Substitutions in a minibinder against HPr

The target is the phosphocarrier protein HPr from a Chloroflexota bacterium.

Target sequence: MASIDLTVRNPSGLHARPAARFVQAAGRFSSKITVENLDREGSPSIDAKSILLVMTIGVGKGDRIRITALGDDAEPALEALREAVESGLGEPVGT

Starting binder: MSERERKKALIEEFYEEAKKEAKGEFAPALAFVYGLLMANVDDYSEEDLEELFEAIEEEIKRQ

Predicted starting complex, target first:
């Protein structure tokens, strides 16, 4: 089991098309992957491969998230998700 | 019909059909997302909505 903490910096956070891209990236891997919003009190850790559940944890610009992976491809899964989030999930991240 | 009214109609039509098939924890999650989209309809283009609807439909079919 491995985990990473990231700050989401794209304008839309994990909503709409960025959420779809996050979920698509997670779906490439066989590991069980969960995400939680560290900046939302009481946030559940939810299935990162479900766009419905990802949108329910209210991740906006500037929020910190924890992504946890368990499985044979857990480390490459976390690296792929780190790259996707840090790149902005299809949105600009530095203006 | 205005763009805003058209988008609301798209969201409502999608929700009415999708809720018939959503099960378990996905039923309340779908209802939450519906409310989020309706409350923030101006934040989404029609393209955003269509892409989101396709992703949700695929997820519901996998149940």
């Amino acid at each position: 089991m491995a985990s990473i903490d990231l700050t989401v910096r794209n304008p839309s956070g994990l909503h709409a098309r960025p959420a779809a891209r996050f979920v698509q990236a997670a779906g490439r891997f066989s590991s069980k992957i969960t995400v939680e919003n560290l900046d939302r009190e009481g946030s559940p850790s939810i299935d990162a491969k479900s766009i419905l559940l990802v949108m329910t944890i209210g991740v906006g610009k500037g929020d910190r998230i924890r992504i946890t992976a368990l499985g044979d491809d857990a480390e490459p899964a976390l690296e792929a998700l780190r790259e996707a989030v840090e790149s902005g999930l299809g949105e600009p991240v530095g203006t | 019909m205005s763009e805003r009214e058209r988008k609301k109609a798209l969201i409502e039509e999608f929700y009415e059909e999708a809720k018939k098939e959503a099960k378990g924890e996905f039923a309340p999650a779908l209802a939450f997302v519906y409310g989020l989209l309706m409350a923030n309809v101006d934040d989404y283009s029609e393209e955003d909505l269509e892409e989101l609807f396709e992703a949700i439909e695929e997820e519901i079919k996998r149940q």

Every structure here is modelled, and every verdict on binding is a prediction drawn from that model, not a measurement.

The first candidate makes the substitution D48->W in binder helix 3, and predicted binding is weaker. Aspartate forms a salt bridge with target R17. Tryptophan lies against target A16 and R17 but cannot pair with a charge, and binder E51, A55 and E59 each lose a packing contact. Lost charge and added bulk may both contribute. The starting design remains the template, the best design so far, on which each candidate is built.

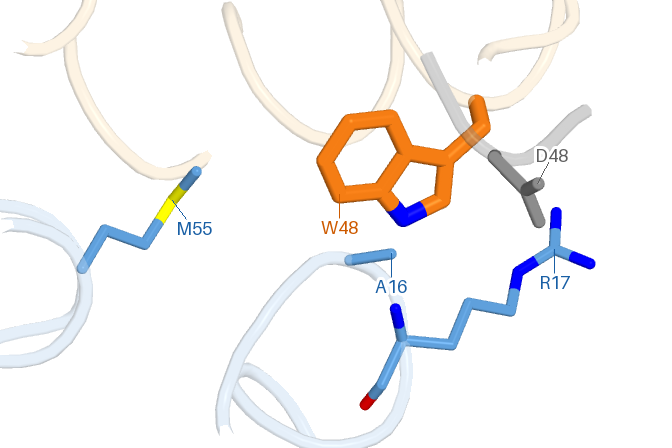
D48->W beside target A16, R17 and M55, with the old side chain gray, the new one orange and target residues blue. Dashes in these pictures mark polar contacts in a single prediction; the discussion ignores those that don't recur across predictions.

With V33->L/L52->G, in binder helices 2 and 3, the modelled interface deteriorates sharply. In the template, V33 touches target L52 and M55, and binder L52 touches target I51 and M55. The candidate has no reliable placement on the target. Glycine removes a hydrophobic side chain and tends to destabilize helices, but the leucine at 33 may share the blame.

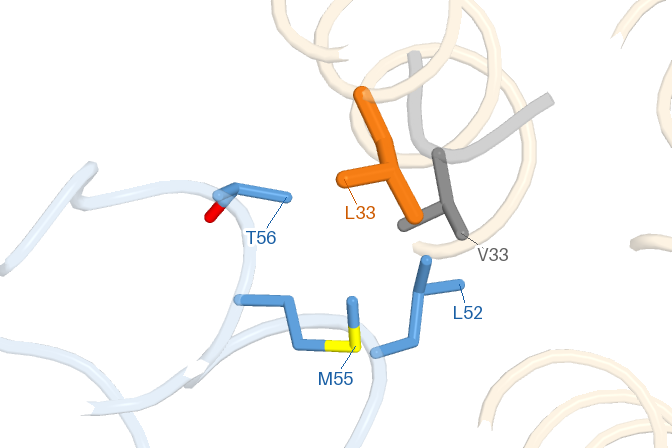
V33->L with target L52, M55 and T56.

F32->T/E59->L, also in helices 2 and 3, gives a large predicted loss. F32 normally rests on target T56, while E59 hydrogen bonds to target S50 and the backbone of I51. No dependable complex emerges. Threonine offers less surface and leucine's side chain cannot hydrogen bond, so either could be responsible.

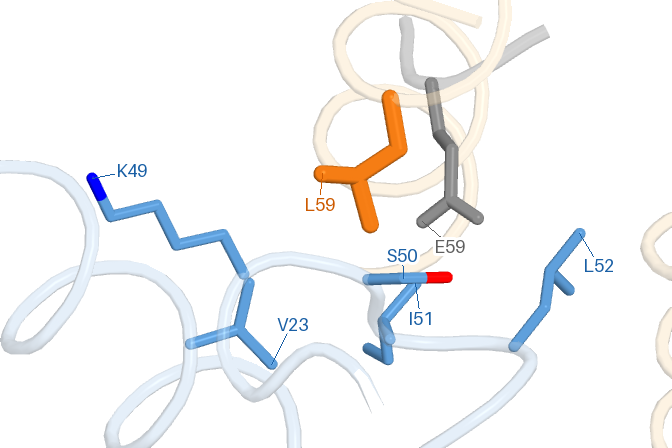
E59->L with target V23, K49, S50, I51 and L52.

F26->L/A55->R, again in helices 2 and 3, is predicted to be beneficial. Leucine at 26 keeps the phenylalanine's contact with target L52 but gives up L53. At binder position 55, alanine touches target I51, whereas the longer arginine reaches target A20. That reach may help, although neither substitution is tested alone. This candidate becomes the template.

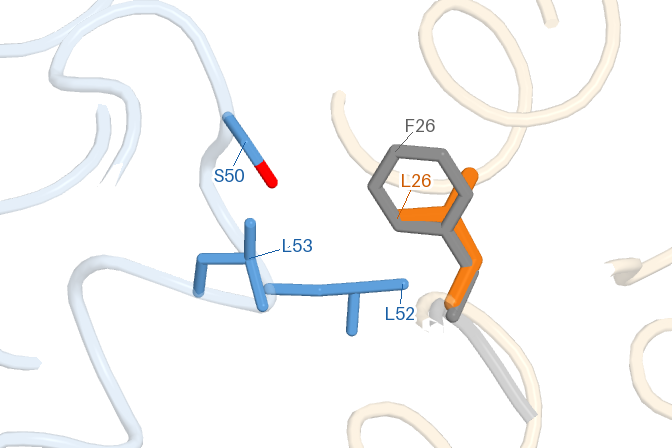
F26->L with target S50, L52 and L53.

E25->L/E51->V leaves predicted binding about the same. In helix 2, leucine loses the glutamate's contact with target L53. In helix 3, valine gives up a salt bridge to target R17 and only grazes R17 and A20, while binder L52 picks up target A16. Both glutamate contacts look dispensable, but the template stays.

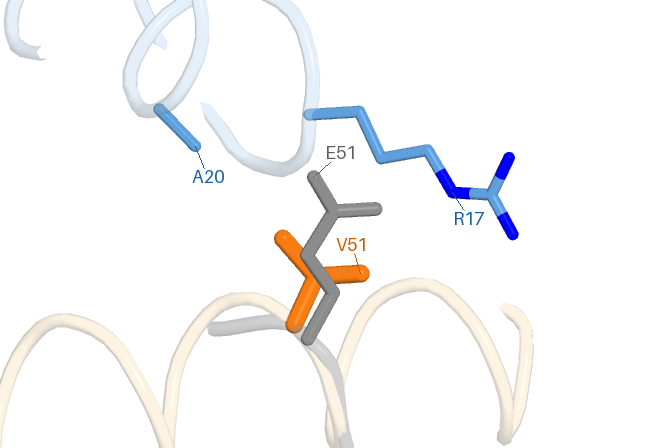
E51->V with target R17 and A20.

V33->Y/D48->W is far inferior by the score. The valine's packing against target L52 and M55 and the aspartate's bridge to R17 give way to an uncertain pose. D48->W alone was milder on the earlier template, which suggests that tyrosine is too large for position 33.

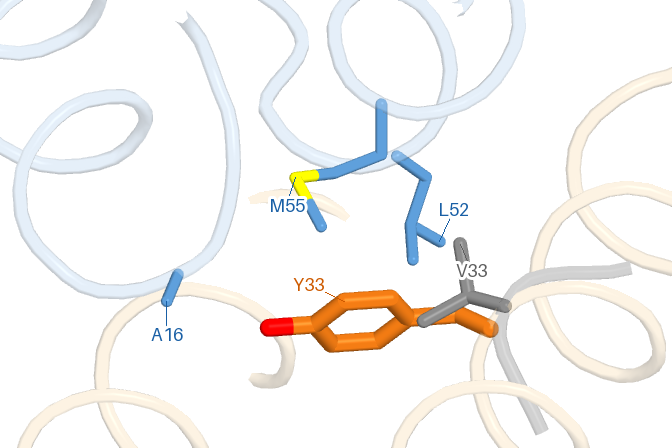
V33->Y with target A16, L52 and M55.

F32->M/E51->D is predicted to be neutral and is not kept. Methionine covers target T56 as phenylalanine does, so an aromatic ring seems unnecessary. The shorter aspartate retains the charge but scarcely reaches target R17, a further sign that this salt bridge matters little.

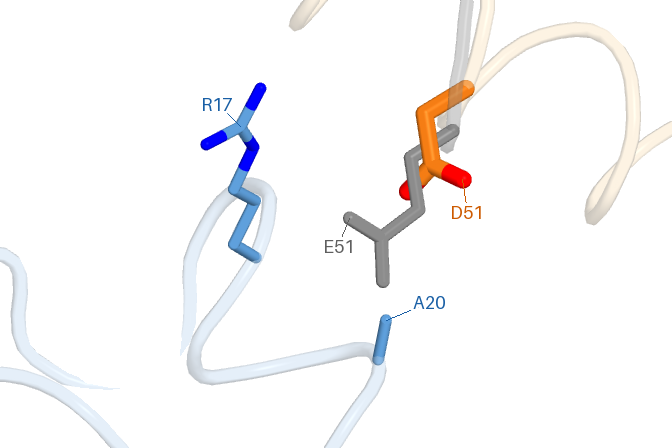
E51->D with target R17 and A20.

Predicted binding is weaker with E59->Q. Glutamine preserves the hydrogen bonds to target S50 and the backbone of I51 and L52, and even adds packing against I51, so the contacts do not explain the loss. One inference is that a negative charge suits this spot, where backbone NH groups at the start of a target helix would favor a carboxylate.

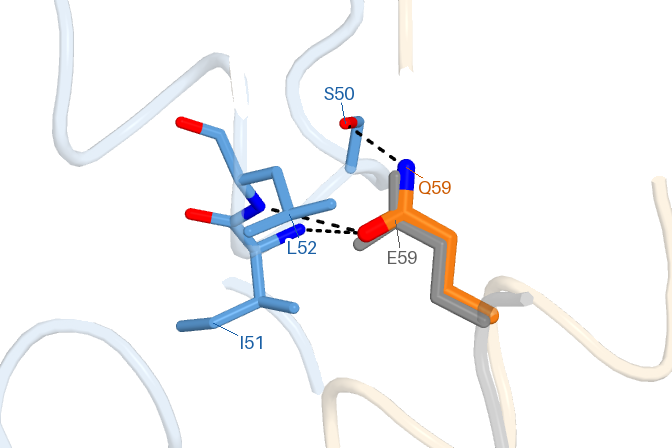
E59->Q with target S50, I51 and L52.

With A18->Q/E50->L, in binder helices 1 and 3, the modelled interface improves. Neither position holds a lasting contact with the target, before or after. Binder I60 does gain packing against target L52, perhaps through a small shift of the helices, but the cause is unclear. Both substitutions enter the template.

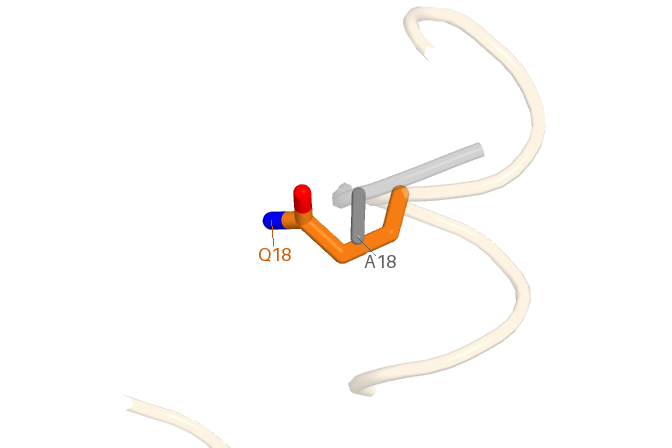
A18->Q, with no target residue near enough to draw.

E25->M/Y44->N is predicted to be deleterious. Methionine only brushes target L53, and asparagine, in the loop before binder helix 3, nearly loses the tyrosine's contact with target A16. Binder E59 gains target I51, but binder E47 and R55 lose target R17 and A20. Since an earlier candidate tolerated losing E25, the missing tyrosine ring is the likelier cause.

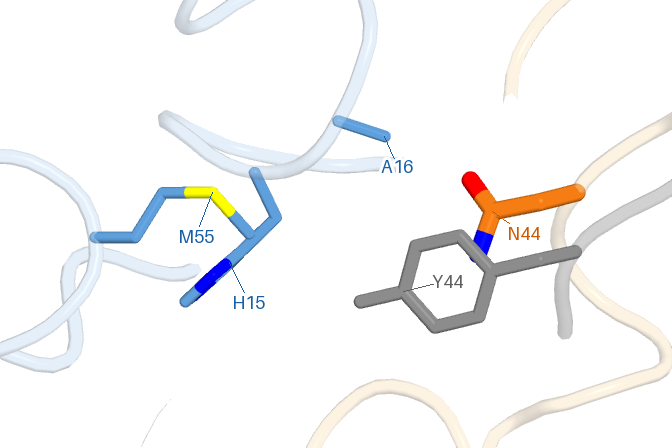
Y44->N with target H15, A16 and M55.

R55->M in binder helix 3 brings a predicted gain. Arginine touches only target A20, whereas methionine packs against A20, V23, Q24 and I51. A flexible, uncharged side chain plausibly fits this largely hydrophobic patch better than a charged one. The gain comes even though binder E47 and E51 lose contact with target R17, including the E51 salt bridge. The methionine joins the template.

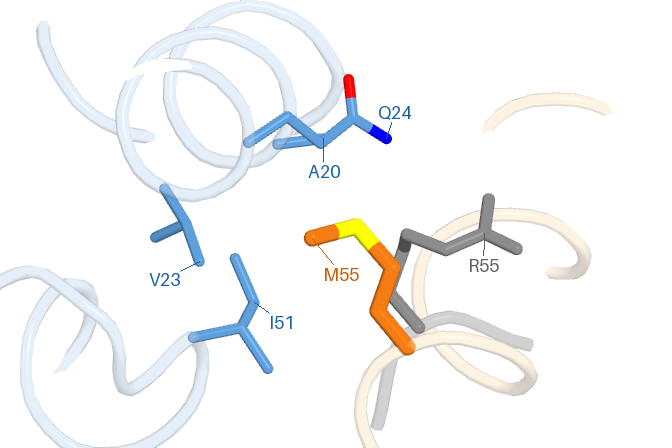
R55->M with target A20, V23, Q24 and I51.

For E21->K/L36->D, predicted binding is essentially unchanged, as is the template. Position 21, in helix 1, has no persistent target contact with either charge. Position 36, in helix 2, only skims target H15 and M55 as leucine or aspartate.

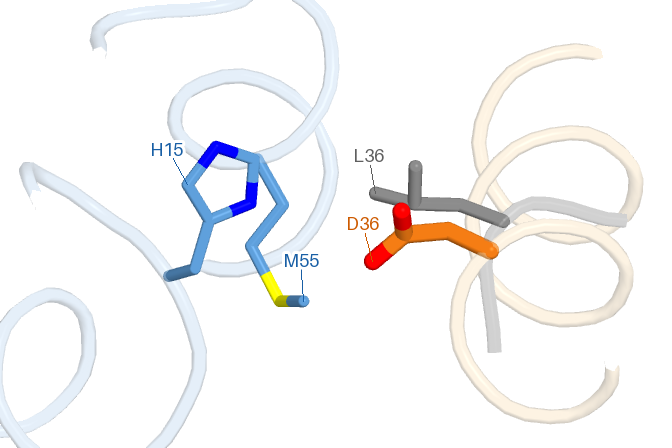
L36->D with target H15 and M55.

The modelled interface deteriorates severely with D48->Y/E59->F, and the binder finds no convincing position. Aromatic rings replace both the carboxylate paired with target R17 and the one hydrogen bonded around target S50. Their shares cannot be separated, but the result agrees with the earlier losses at each position.

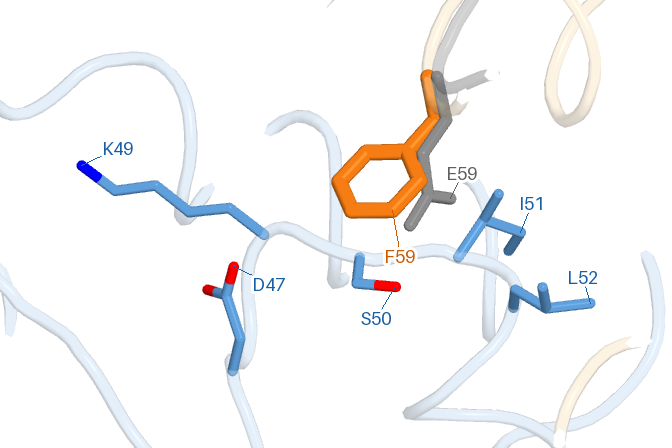
E59->F with target D47, K49, S50, I51 and L52.

F32->L/E59->Q is inferior by the score. Leucine still covers target T56, and glutamine keeps the glutamate's hydrogen bonds and packing. E59->Q was already deleterious alone, so the missing charge could account for this result without any penalty from leucine.

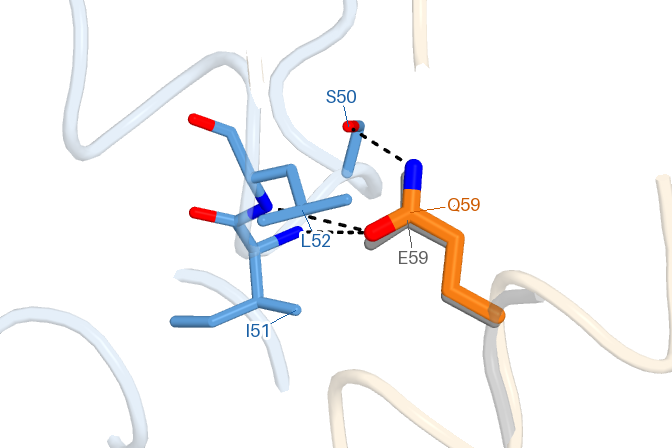
E59->Q with target S50, I51 and L52.

L36->D on its own is predicted to be neutral and is not carried forward. Both side chains make only glancing contact with target H15 and M55, which probably explains why so large a chemical change has so little effect.

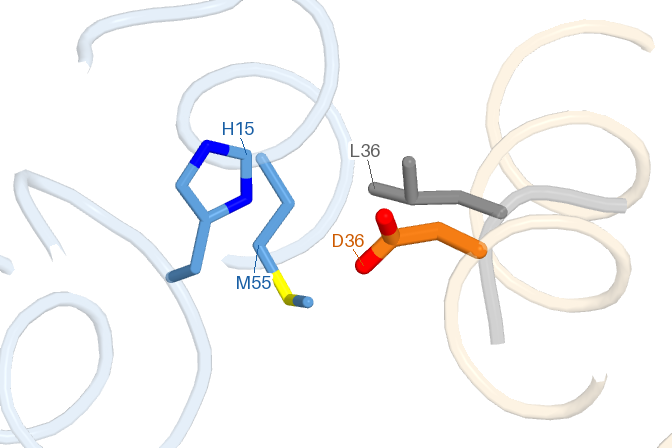
L36->D with target H15 and M55.

E46->I/K61->A, at opposite ends of binder helix 3, produces no clear predicted gain or loss. Neither the old nor the new residues engage the target steadily, and the template stands.

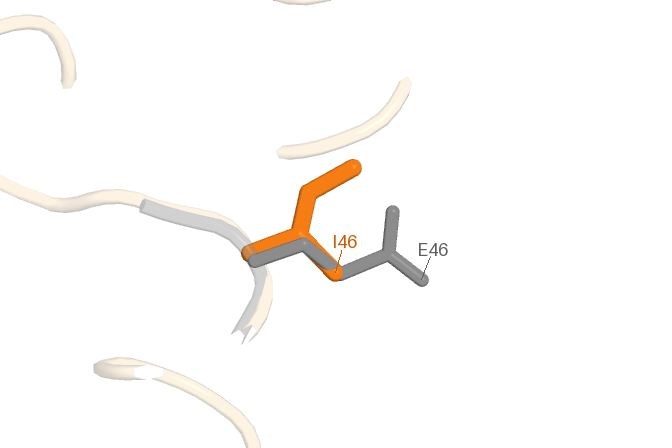
E46->I, with no target residue near enough to draw.

Predicted binding is much weaker with A29->Q/L52->S. In helix 2, glutamine adds target L53 to the alanine's contact with target L52. In helix 3, serine abandons target I51 and M55 for A16. Binder L37 and Y44 gain contacts with target M55 and H15, but binder E25 loses target L53, binder L26 and L30 lose target L52, and binder D48 comes near the like-charged target E91. Crowding at 29, lost hydrophobic bulk at 52, or both may displace the binder.

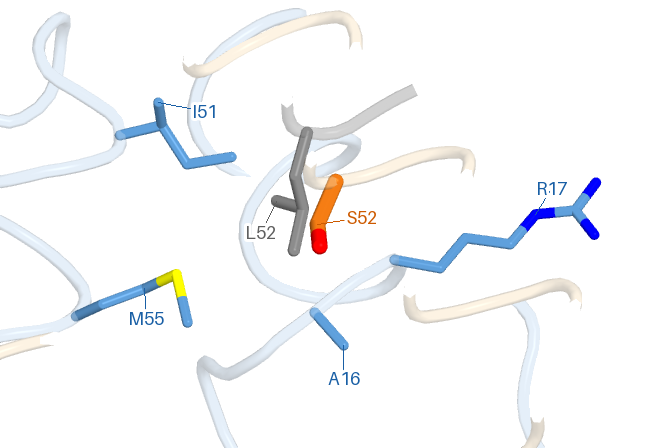
L52->S with target A16, R17, I51 and M55.

The best design is the template established by R55->M. Relative to the start it carries A18->Q/F26->L/E50->L/A55->M, its predicted binding is far stronger, and its interface is modelled with confidence.

Final binder: MSERERKKALIEEFYEEQKKEAKGELAPALAFVYGLLMANVDDYSEEDLLELFEMIEEEIKRQ

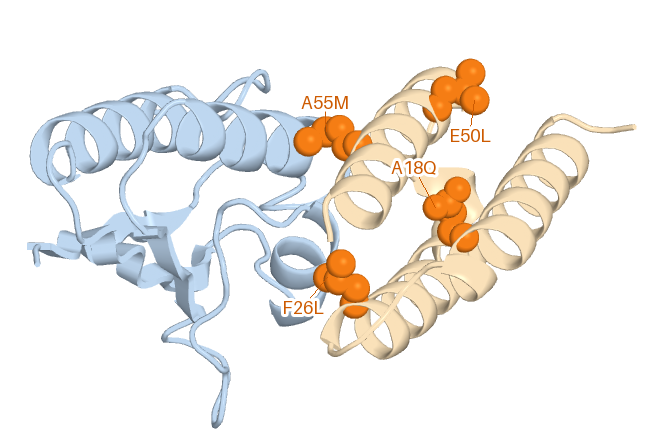
The whole final complex, with the target pale blue, the binder pale orange and side chains that differ from the start as orange spheres.

The predictions favor a hydrophobic center formed by binder helices 2 and 3. Binder L26, A29, L30, V33, I56 and I60 gather around target L52, while binder L52 covers target I51 and M55. Enlarging positions 29 or 33 and shrinking position 52 look unwise, although these changes were only tried in pairs. At binder position 55, methionine is favored over arginine for the patch at target A20, V23, Q24 and I51. Position 32 appears to accept phenylalanine or methionine against target T56, and Y44 seems worth keeping against target A16.

Around this center, the predictions favor two acidic residues: binder D48, paired with target R17, and binder E59, hydrogen bonded to target S50 and the adjoining backbone. Aromatic replacements at either are best avoided, and even glutamine falls short at 59. Binder E51, which pairs with target R21 in the final model, appears more negotiable, as do positions 21, 25, 36, 46 and 61. Binder Q18 and L50 come with a predicted gain as a pair, though neither contacts the target steadily.